A minibinder against a Streptomyces toxin-antitoxin protein

The binder covers a surface made largely of loops, where hydrophobic side chains and exposed backbone lie beside a run of arginines and a lysine. It belongs to a Streptomyces protein, the cytotoxic translational repressor of a toxin-antitoxin stability system.

Target sequence: MPTYETLPRFTTDLQHLTPAQRRRFHRVVREAFVPDLRTGLFRPGLRIKRVRCAPGVYELTWAPDGRATWSYGRERIAGARHVVWHRIGTHSILDRPLAEGHLAGQGRRLAG

Starting binder, 84 residues: GKVRNVKVFLERIGNYTRITVKDKNGEIDEMNSLPNSAAEEAAELQRALGRVEEGSPEYRRLRRRLEAIYDEYADSLPEPYLKQ

Folding the sequences together gives this model.
């Protein structure tokens, strides 16, 4: 079973979602992301791709307008993937949240 | 935008193909799996996307075609416990 932790910004981001959106995200994680992490075969609906201005950070899609960013972290249990959750939101909440949130507090952004 | 010159790797795993797109530094850019019947077209689209400028009309056309394949198979799961 993969393990996880959340960055503080992810916890704050969750508070901006509706309860229905949070339930949807958790369902996508439980029913698609975690199984696909275990097999190494990510289904296309998750749209797993790298966040280009943040090395090692990936995004997944949990709704048509819903995105969350994550990275692998140091394994806490040998042989189990560890996930660090960075940001989560919708287009109405996040203009460019994946890159900017990853660099929060620095005031800088990497493009391209 | 810019041209990214990616490399596309295919690995068949039973009825599915893992498609890994890597940038010029060998870092994984995208990861997906598709049924074997759809994987070759998706891989060709990824290679073509790697040769065109991001944000260009051609990039957007190719991305739409690829996204249509992803939508068709959005919840197509490997059944790895049945294959393991």
């Amino acid at each position: 079973m993969p393990t996880y932790e959340t960055l503080p910004r992810f916890t704050t981001d969750l508070q901006h979602l509706t309860p229905a959106q949070r339930r949807r995200f958790h369902r996508v994680v439980r029913e698609a992301f975690v199984p696909d992490l275990r097999t190494g075969l990510f289904r296309p609906g998750l749209r797993i791709k790298r966040v280009r201005c943040a090395p090692g950070v990936y995004e997944l899609t949990w709704a048509p307008d819903g995105r969350a960013t994550w990275s692998y972290g140091r394994e806490r249990i040998a042989g189990a993937r560890h996930v660090v959750w960075h940001r989560i939101g919708t287009h109405s909440i996040l203009d460019r949240p994946l890159a900017e949130g990853h660099l929060a507090g620095q005031g800088r952004r990497l493009a391209g | 935008g810019k041209v990214r010159n990616v490399k596309v790797f295919l690995e068949r795993i039973g009825n599915y193909t893992r498609i890994t797109v890597k940038d010029k530094n060998g870092e994984i850019d995208e990861m997906n799996s598709l049924p074997n019947s759809a994987a070759e077209e998706a891989a060709e689209l990824q290679r073509a996307l790697g040769r065109v400028e991001e944000g260009s009309p051609e990039y957007r056309r190719l991305r739409r075609r690829l996204e249509a394949i992803y939508d068709e198979y959005a919840d197509s799961l490997p059944e790895p416990y049945l294959k393991q």

Every structure and every effect of a substitution here is computed, not measured. Each mutant is made from and compared with the parent, the best design so far. Residues belong to the binder unless marked as the target's.

In the starting model, the binder's third strand makes backbone hydrogen bonds with target F42, I48 and R50, and its second helix lies against target P44 and R47.

K2E+M31R+D75N+L77A is predicted to weaken binding greatly. In the parent, M31 on the third strand nestles against target F42, I48 and Y58, and loop residue L77 rests on target R43. The mutant cannot be placed reliably. A charge in the hydrophobic patch is a plausible cause, though it is not tested alone.

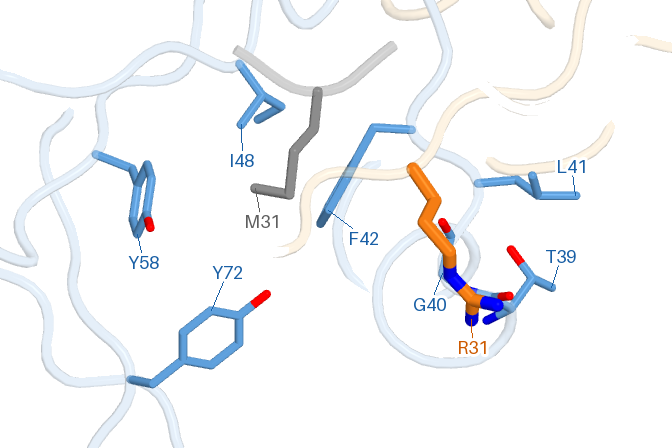
M31R laid onto the parent's pose near target F42, I48 and Y58, with the old side chain gray, the new one orange and target residues blue. These views use one predicted model apiece and draw its polar contacts as dashes; some don't hold up in repeat predictions, and the text doesn't count them.

N32Y+S33K+E67K+A74M comes out far behind in the prediction, with no dependable binding mode. S33 normally hydrogen-bonds to the backbone of target F42, and E67 on the second helix pairs with target R47. Lysine may crowd the first site and repel the second.

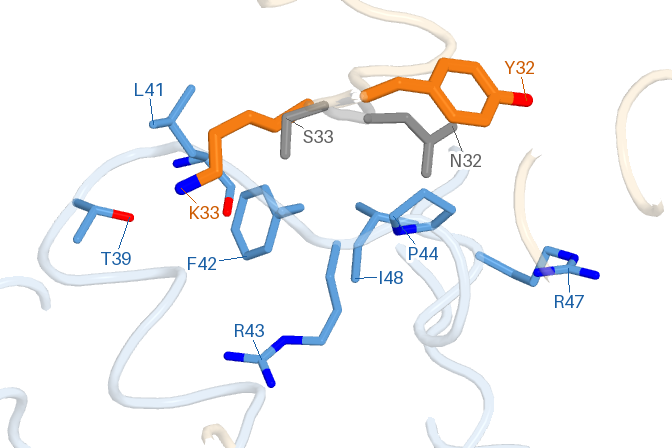
S33K and N32Y on the parent's pose, near target L41, F42 and P44.

R18E+N32I+L34F+Y73F underperforms badly in silico. The parent's R18, on the second strand, lies against target L41 and hydrogen-bonds to the backbone of target G40. Glutamate cannot donate that bond, which may help explain why no convincing complex forms.

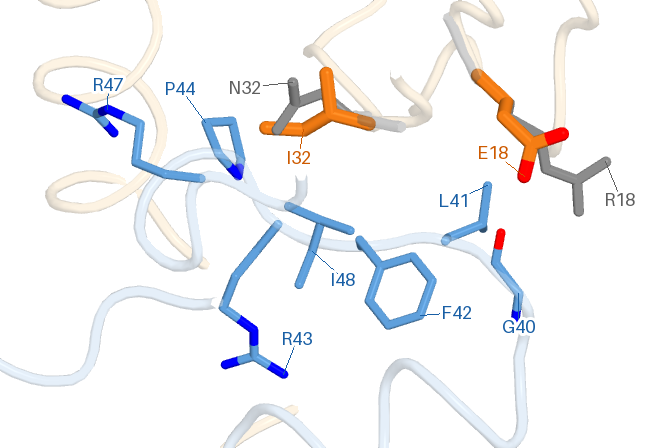
N32I and R18E on the parent's pose, near target G40, L41 and P44.

K2A+E67D+D71T is predicted to weaken binding, and its placement is uncertain. K2 has no lasting contact, but E67 and D71 both form salt bridges with target R47. Shortening one acid and removing the other probably loosens the helix's hold there.

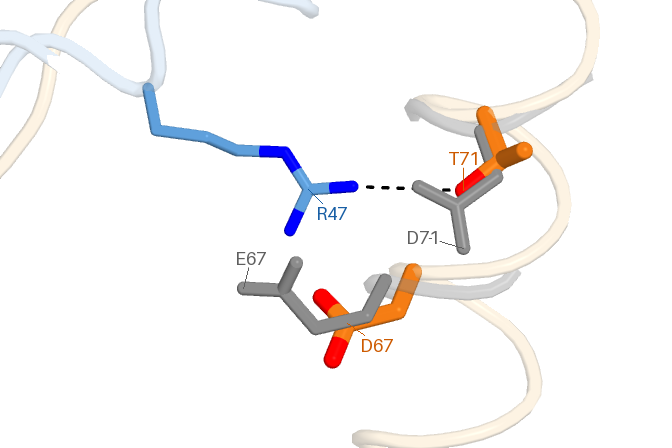
E67D and D71T beside target R47.

I13W+M31S+N32Y falls far behind in the prediction and finds no reliable pose. Serine would leave much of methionine's hydrophobic site empty, while tryptophan on the first strand may be too bulky where I13 meets target L41.

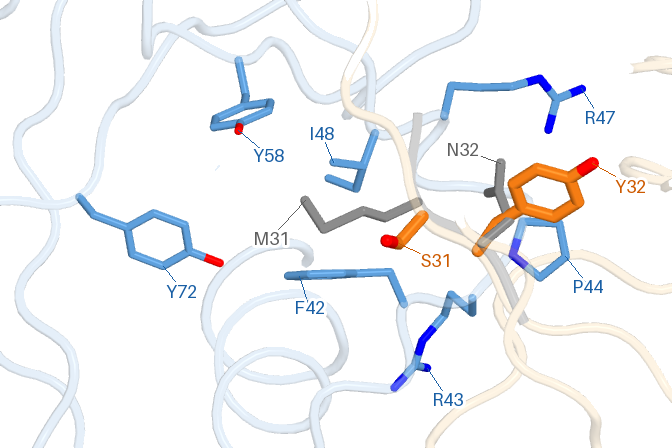
M31S and N32Y on the parent's pose, near target F42, I48 and Y58.

I13V+D29E+N32Q+L77P outperforms in silico and becomes the parent. N32 only grazes the target, whereas the longer Q32 reaches the backbone of target I48 with a hydrogen bond. V13 stays against target L41, E29 keeps the backbone bond and salt bridge to target R50, and P77 makes lighter contact with target R43. The new bond may supply the gain, but no mutant isolates it.

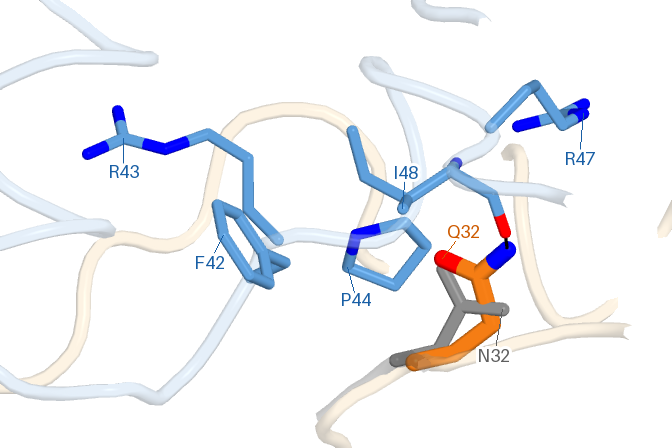
N32Q near target P44, R47 and I48.

With E27W+E29D+M31I+L34V, predicted binding drops sharply and the pose becomes unreliable. Isoleucine keeps position 31 hydrophobic, but it branches near the backbone and may fit against target F42 and Y58 less well than flexible methionine. Tryptophan also displaces an acid near target R50.

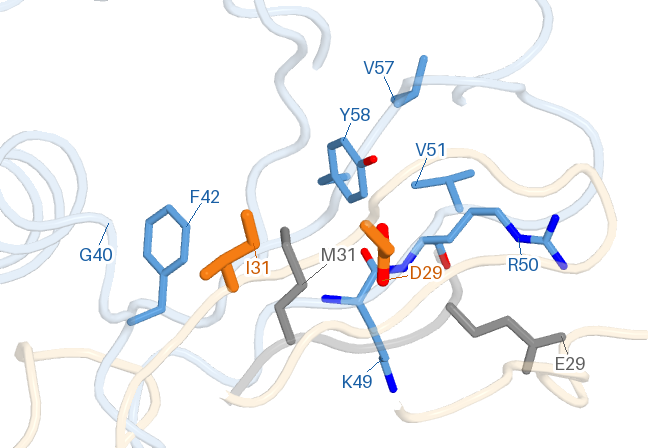
M31I and E29D on the parent's pose, near target F42, R50 and Y58.

K2G+E29D+E30D+P77Q comes out behind in the prediction. D29 retains both the backbone bond and the salt bridge with target R50. Only glancing contacts disappear, from position 30 to target K49 and from 77 to target R43, so the contacts explain little.

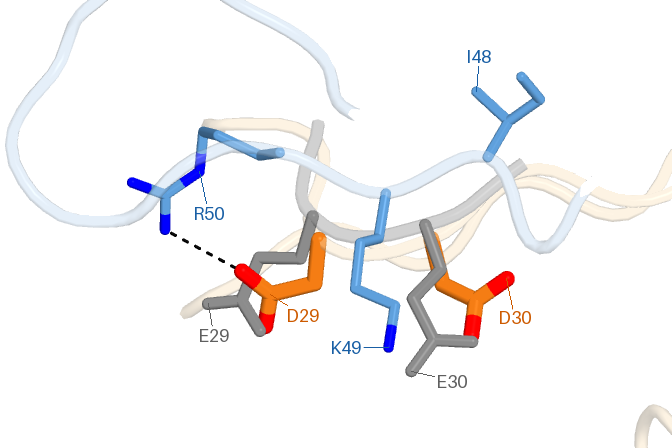
E29D and E30D beside target I48, K49 and R50.

V13F+R18I+E29W+Q32Y underperforms by a wide margin in silico, without a credible pose. It removes the side chains that bond to target G40, R50 and I48 and loads the strands with aromatic rings. Lost polar contacts and crowding could both contribute.

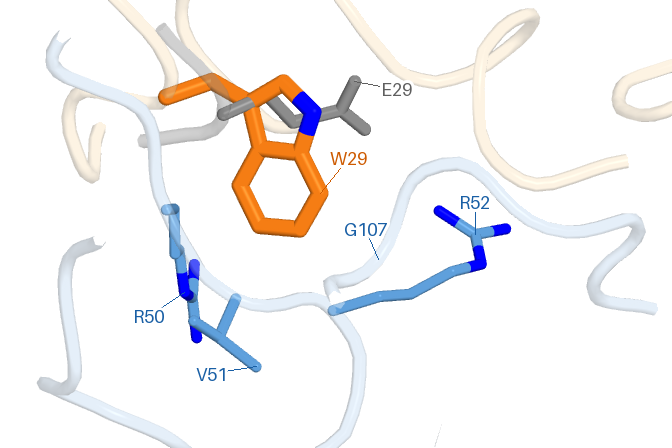
E29W near target R50, V51 and R52.

L34E+Q46H+Y70E is predicted to bind much more weakly. In the parent, L34 and Y70 both lean on target P44, while Q46 has no regular partner. Glutamates are poor companions for a nonpolar proline ring, a likely reason the model finds no settled arrangement.

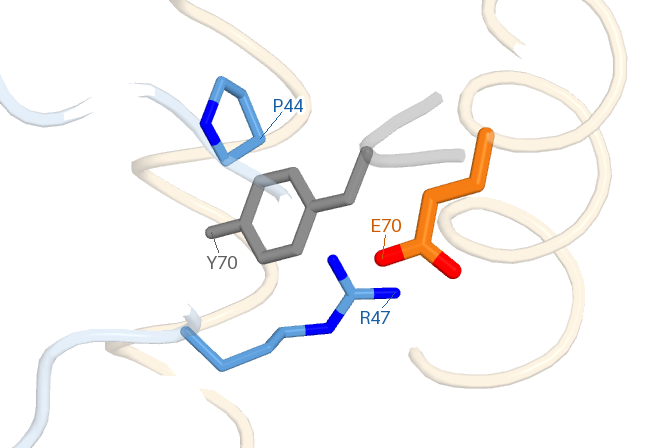
Y70E on the parent's pose, beside target P44 and R47.

The prediction puts E29D+E30F+E54Q+D75L far behind, with its position on the target unresolved. Leucine cannot keep the salt bridge that D75 makes with target R43 in this parent, and phenylalanine replaces an acid near target K49. Shedding negative charge may be costly against so basic a surface.

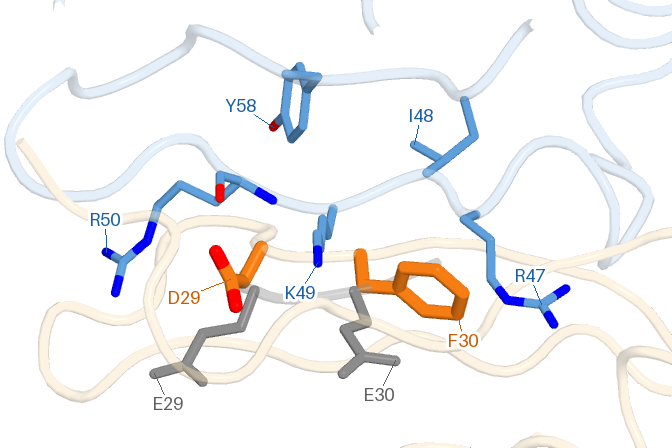
E29D and E30F on the parent's pose, near target K49 and R50.

R18M+Q32S+P77I+P78T underperforms heavily in silico. M18 still lies on target L41 but loses the bond to target G40, and S32 loses the bond to target I48. The binder shifts, bringing T78 against target G45 and I77 near target E31 and A32. The lost bonds may help hold the parent in register.

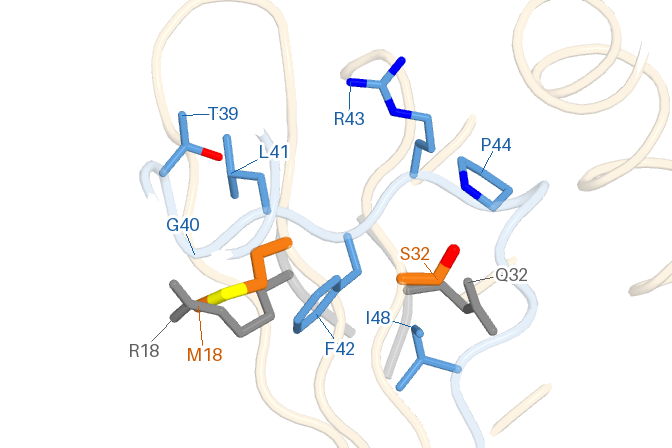
R18M and Q32S near target G40, L41 and I48.

R18Y+D23Q+S33A+Y73F is predicted to weaken binding severely, and no trustworthy complex emerges. The mutant gives up the arginine that bonds to target G40 and the loop acid D23 that pairs with target R50, plausibly loosening both ends of the interface.

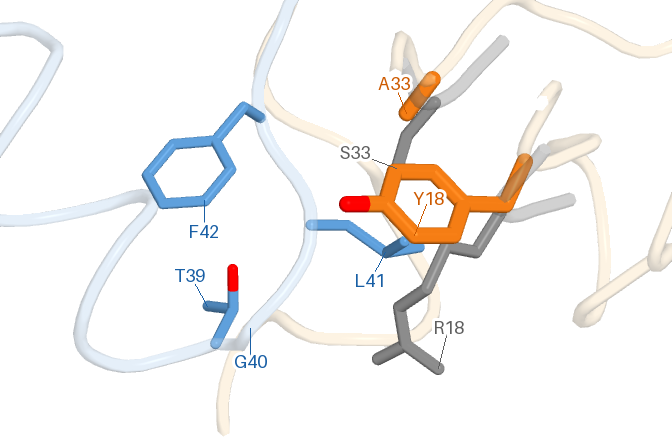
S33A and R18Y near target G40, L41 and F42.

Q32Y+L34Y+S76Y+P80K trails far behind in silico and has no clear pose. S76 and P80 hardly engage the target in the parent, so suspicion falls on the third strand, where tyrosines replace the glutamine bonded to target I48 and the leucine on target P44.

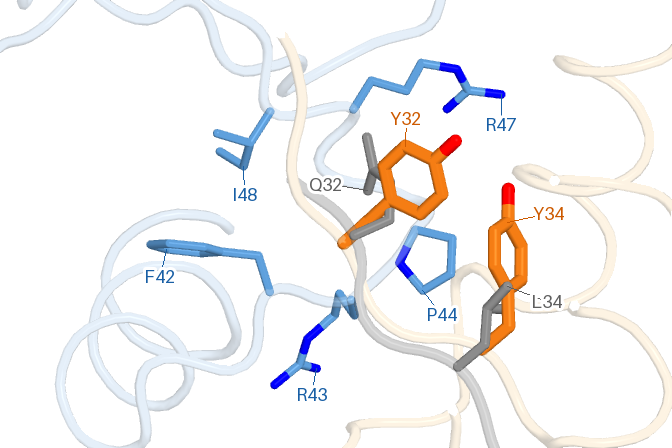
Q32Y and L34Y near target P44, R47 and I48.

For D23Q+L34F+E54Q+P78V, computed binding is far weaker and the docking doubtful. Neutral glutamine cannot form D23's salt bridge with target R50, and phenylalanine may be too large for leucine's place on target P44.

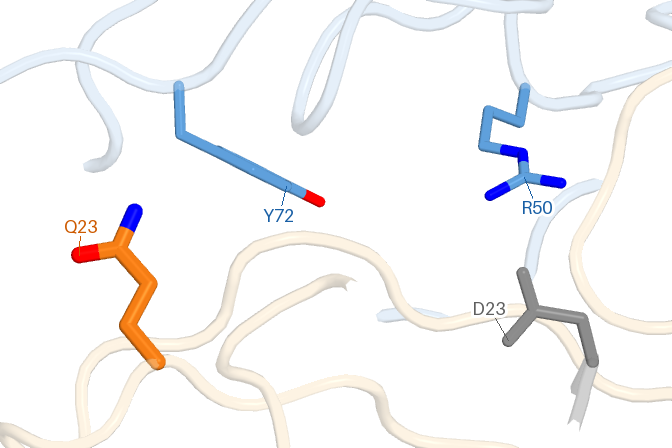
D23Q on the parent's pose, near target R50 and Y72.

R4V+R18L+E27Q+D71L loses a great deal of ground in the prediction. Leucines can replace neither R18's hydrogen bond to target G40 nor D71's salt bridge to target R47, which may be why the model cannot place this mutant securely.

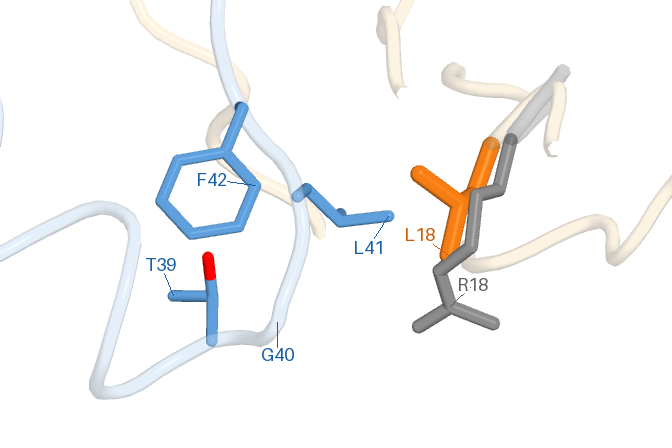
R18L near target T39, G40 and L41.

E29I+S76D+E79Y is predicted to strengthen binding and is carried forward as the parent. I29 gives up the salt bridge to target R50 but keeps the backbone bond. In the binder's tail, Y79 settles against target P35, where glutamate has no lasting contact, and P78 and P80 now rest on target D36 and L41, respectively. D76, like serine, only brushes target R43. Aromatic rings pair well with proline, and the added packing seems to outweigh the lost charge pair.

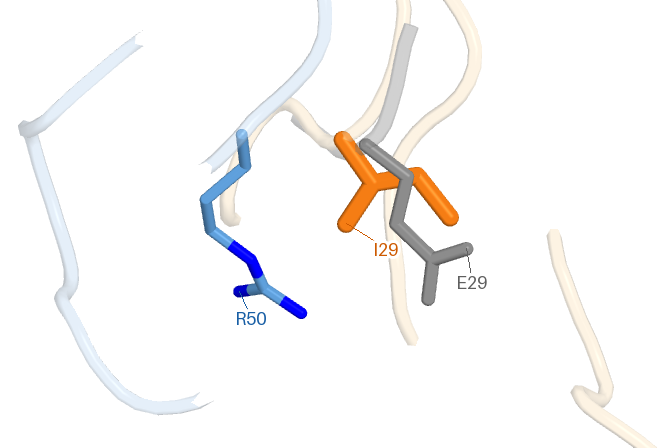
E29I beside target R50.

I29E+L34V+Q46E+R51E comes out ahead in the prediction and takes over as the parent. E29 restores the salt bridge to target R50. The smaller V34 only skims target P44, while Q32 moves onto that proline and releases its bond to target I48. P77 closes on target R43, but E67's salt bridge and Y70's packing with target R47 are lost. E46 and E51, on the first helix, make no persistent contact. The recovered salt bridge and a more negative overall charge could both help.

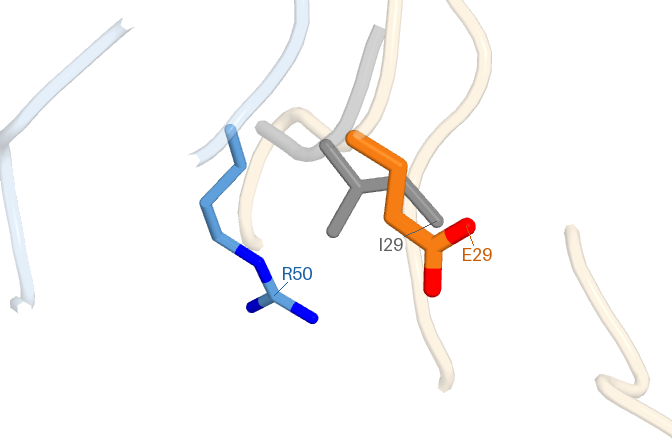
I29E beside target R50.

E27F+I28V+E67K underperforms greatly in silico, leaving no well-defined complex. In this parent, E27 pairs with target R50 and I28 lies against target Y58. The mutant removes that acid, trims the packing side chain and puts a positive charge near target R47, any of which could hurt.

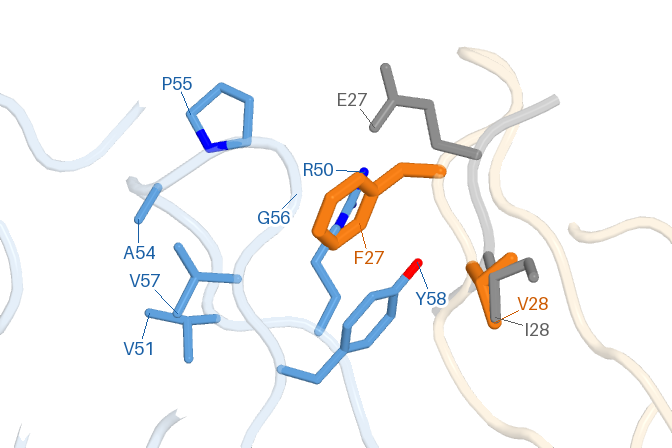
E27F and I28V on the parent's pose, near target R50 and Y58.

The best design is the I29E+L34V+Q46E+R51E mutant, which is predicted to bind far better than the start. In all, it carries I13V+D29E+N32Q+L34V+Q46E+R51E+S76D+L77P+E79Y.

Final sequence: GKVRNVKVFLERVGNYTRITVKDKNGEIEEMQSVPNSAAEEAAELERALGEVEEGSPEYRRLRRRLEAIYDEYADDPPYPYLKQ

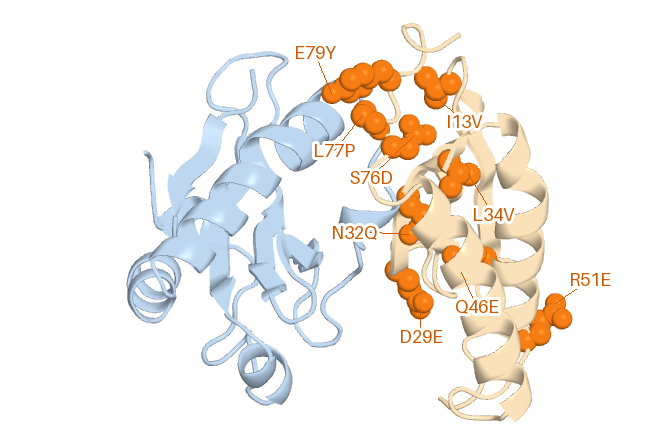
The whole final complex, with the target pale blue, the binder pale orange and side chains that differ from the start as orange spheres.

Since substitutions always come in groups, preferences at single positions are inferences. The predictions favor a strand that bonds through its backbone at positions 29, 31 and 33 to target R50, I48 and F42. They favor methionine at 31 for the hydrophobic patch, a small serine at 33, glutamine at 32, and arginine at 18 to reach the backbone of target G40. Modest aliphatic side chains suit 13, 28 and 34, and Y70 covers target P44. Acids at 23, 27 and 29 surround target R50, although the one at 29 can be spared when other contacts improve. A tail of prolines around Y79 extends the interface toward target P35. The predictions disfavor mutants that replace M31 or R18, put bulky aromatics on the contacting strands, strip away several acids, or bring positive charge near the target's arginines.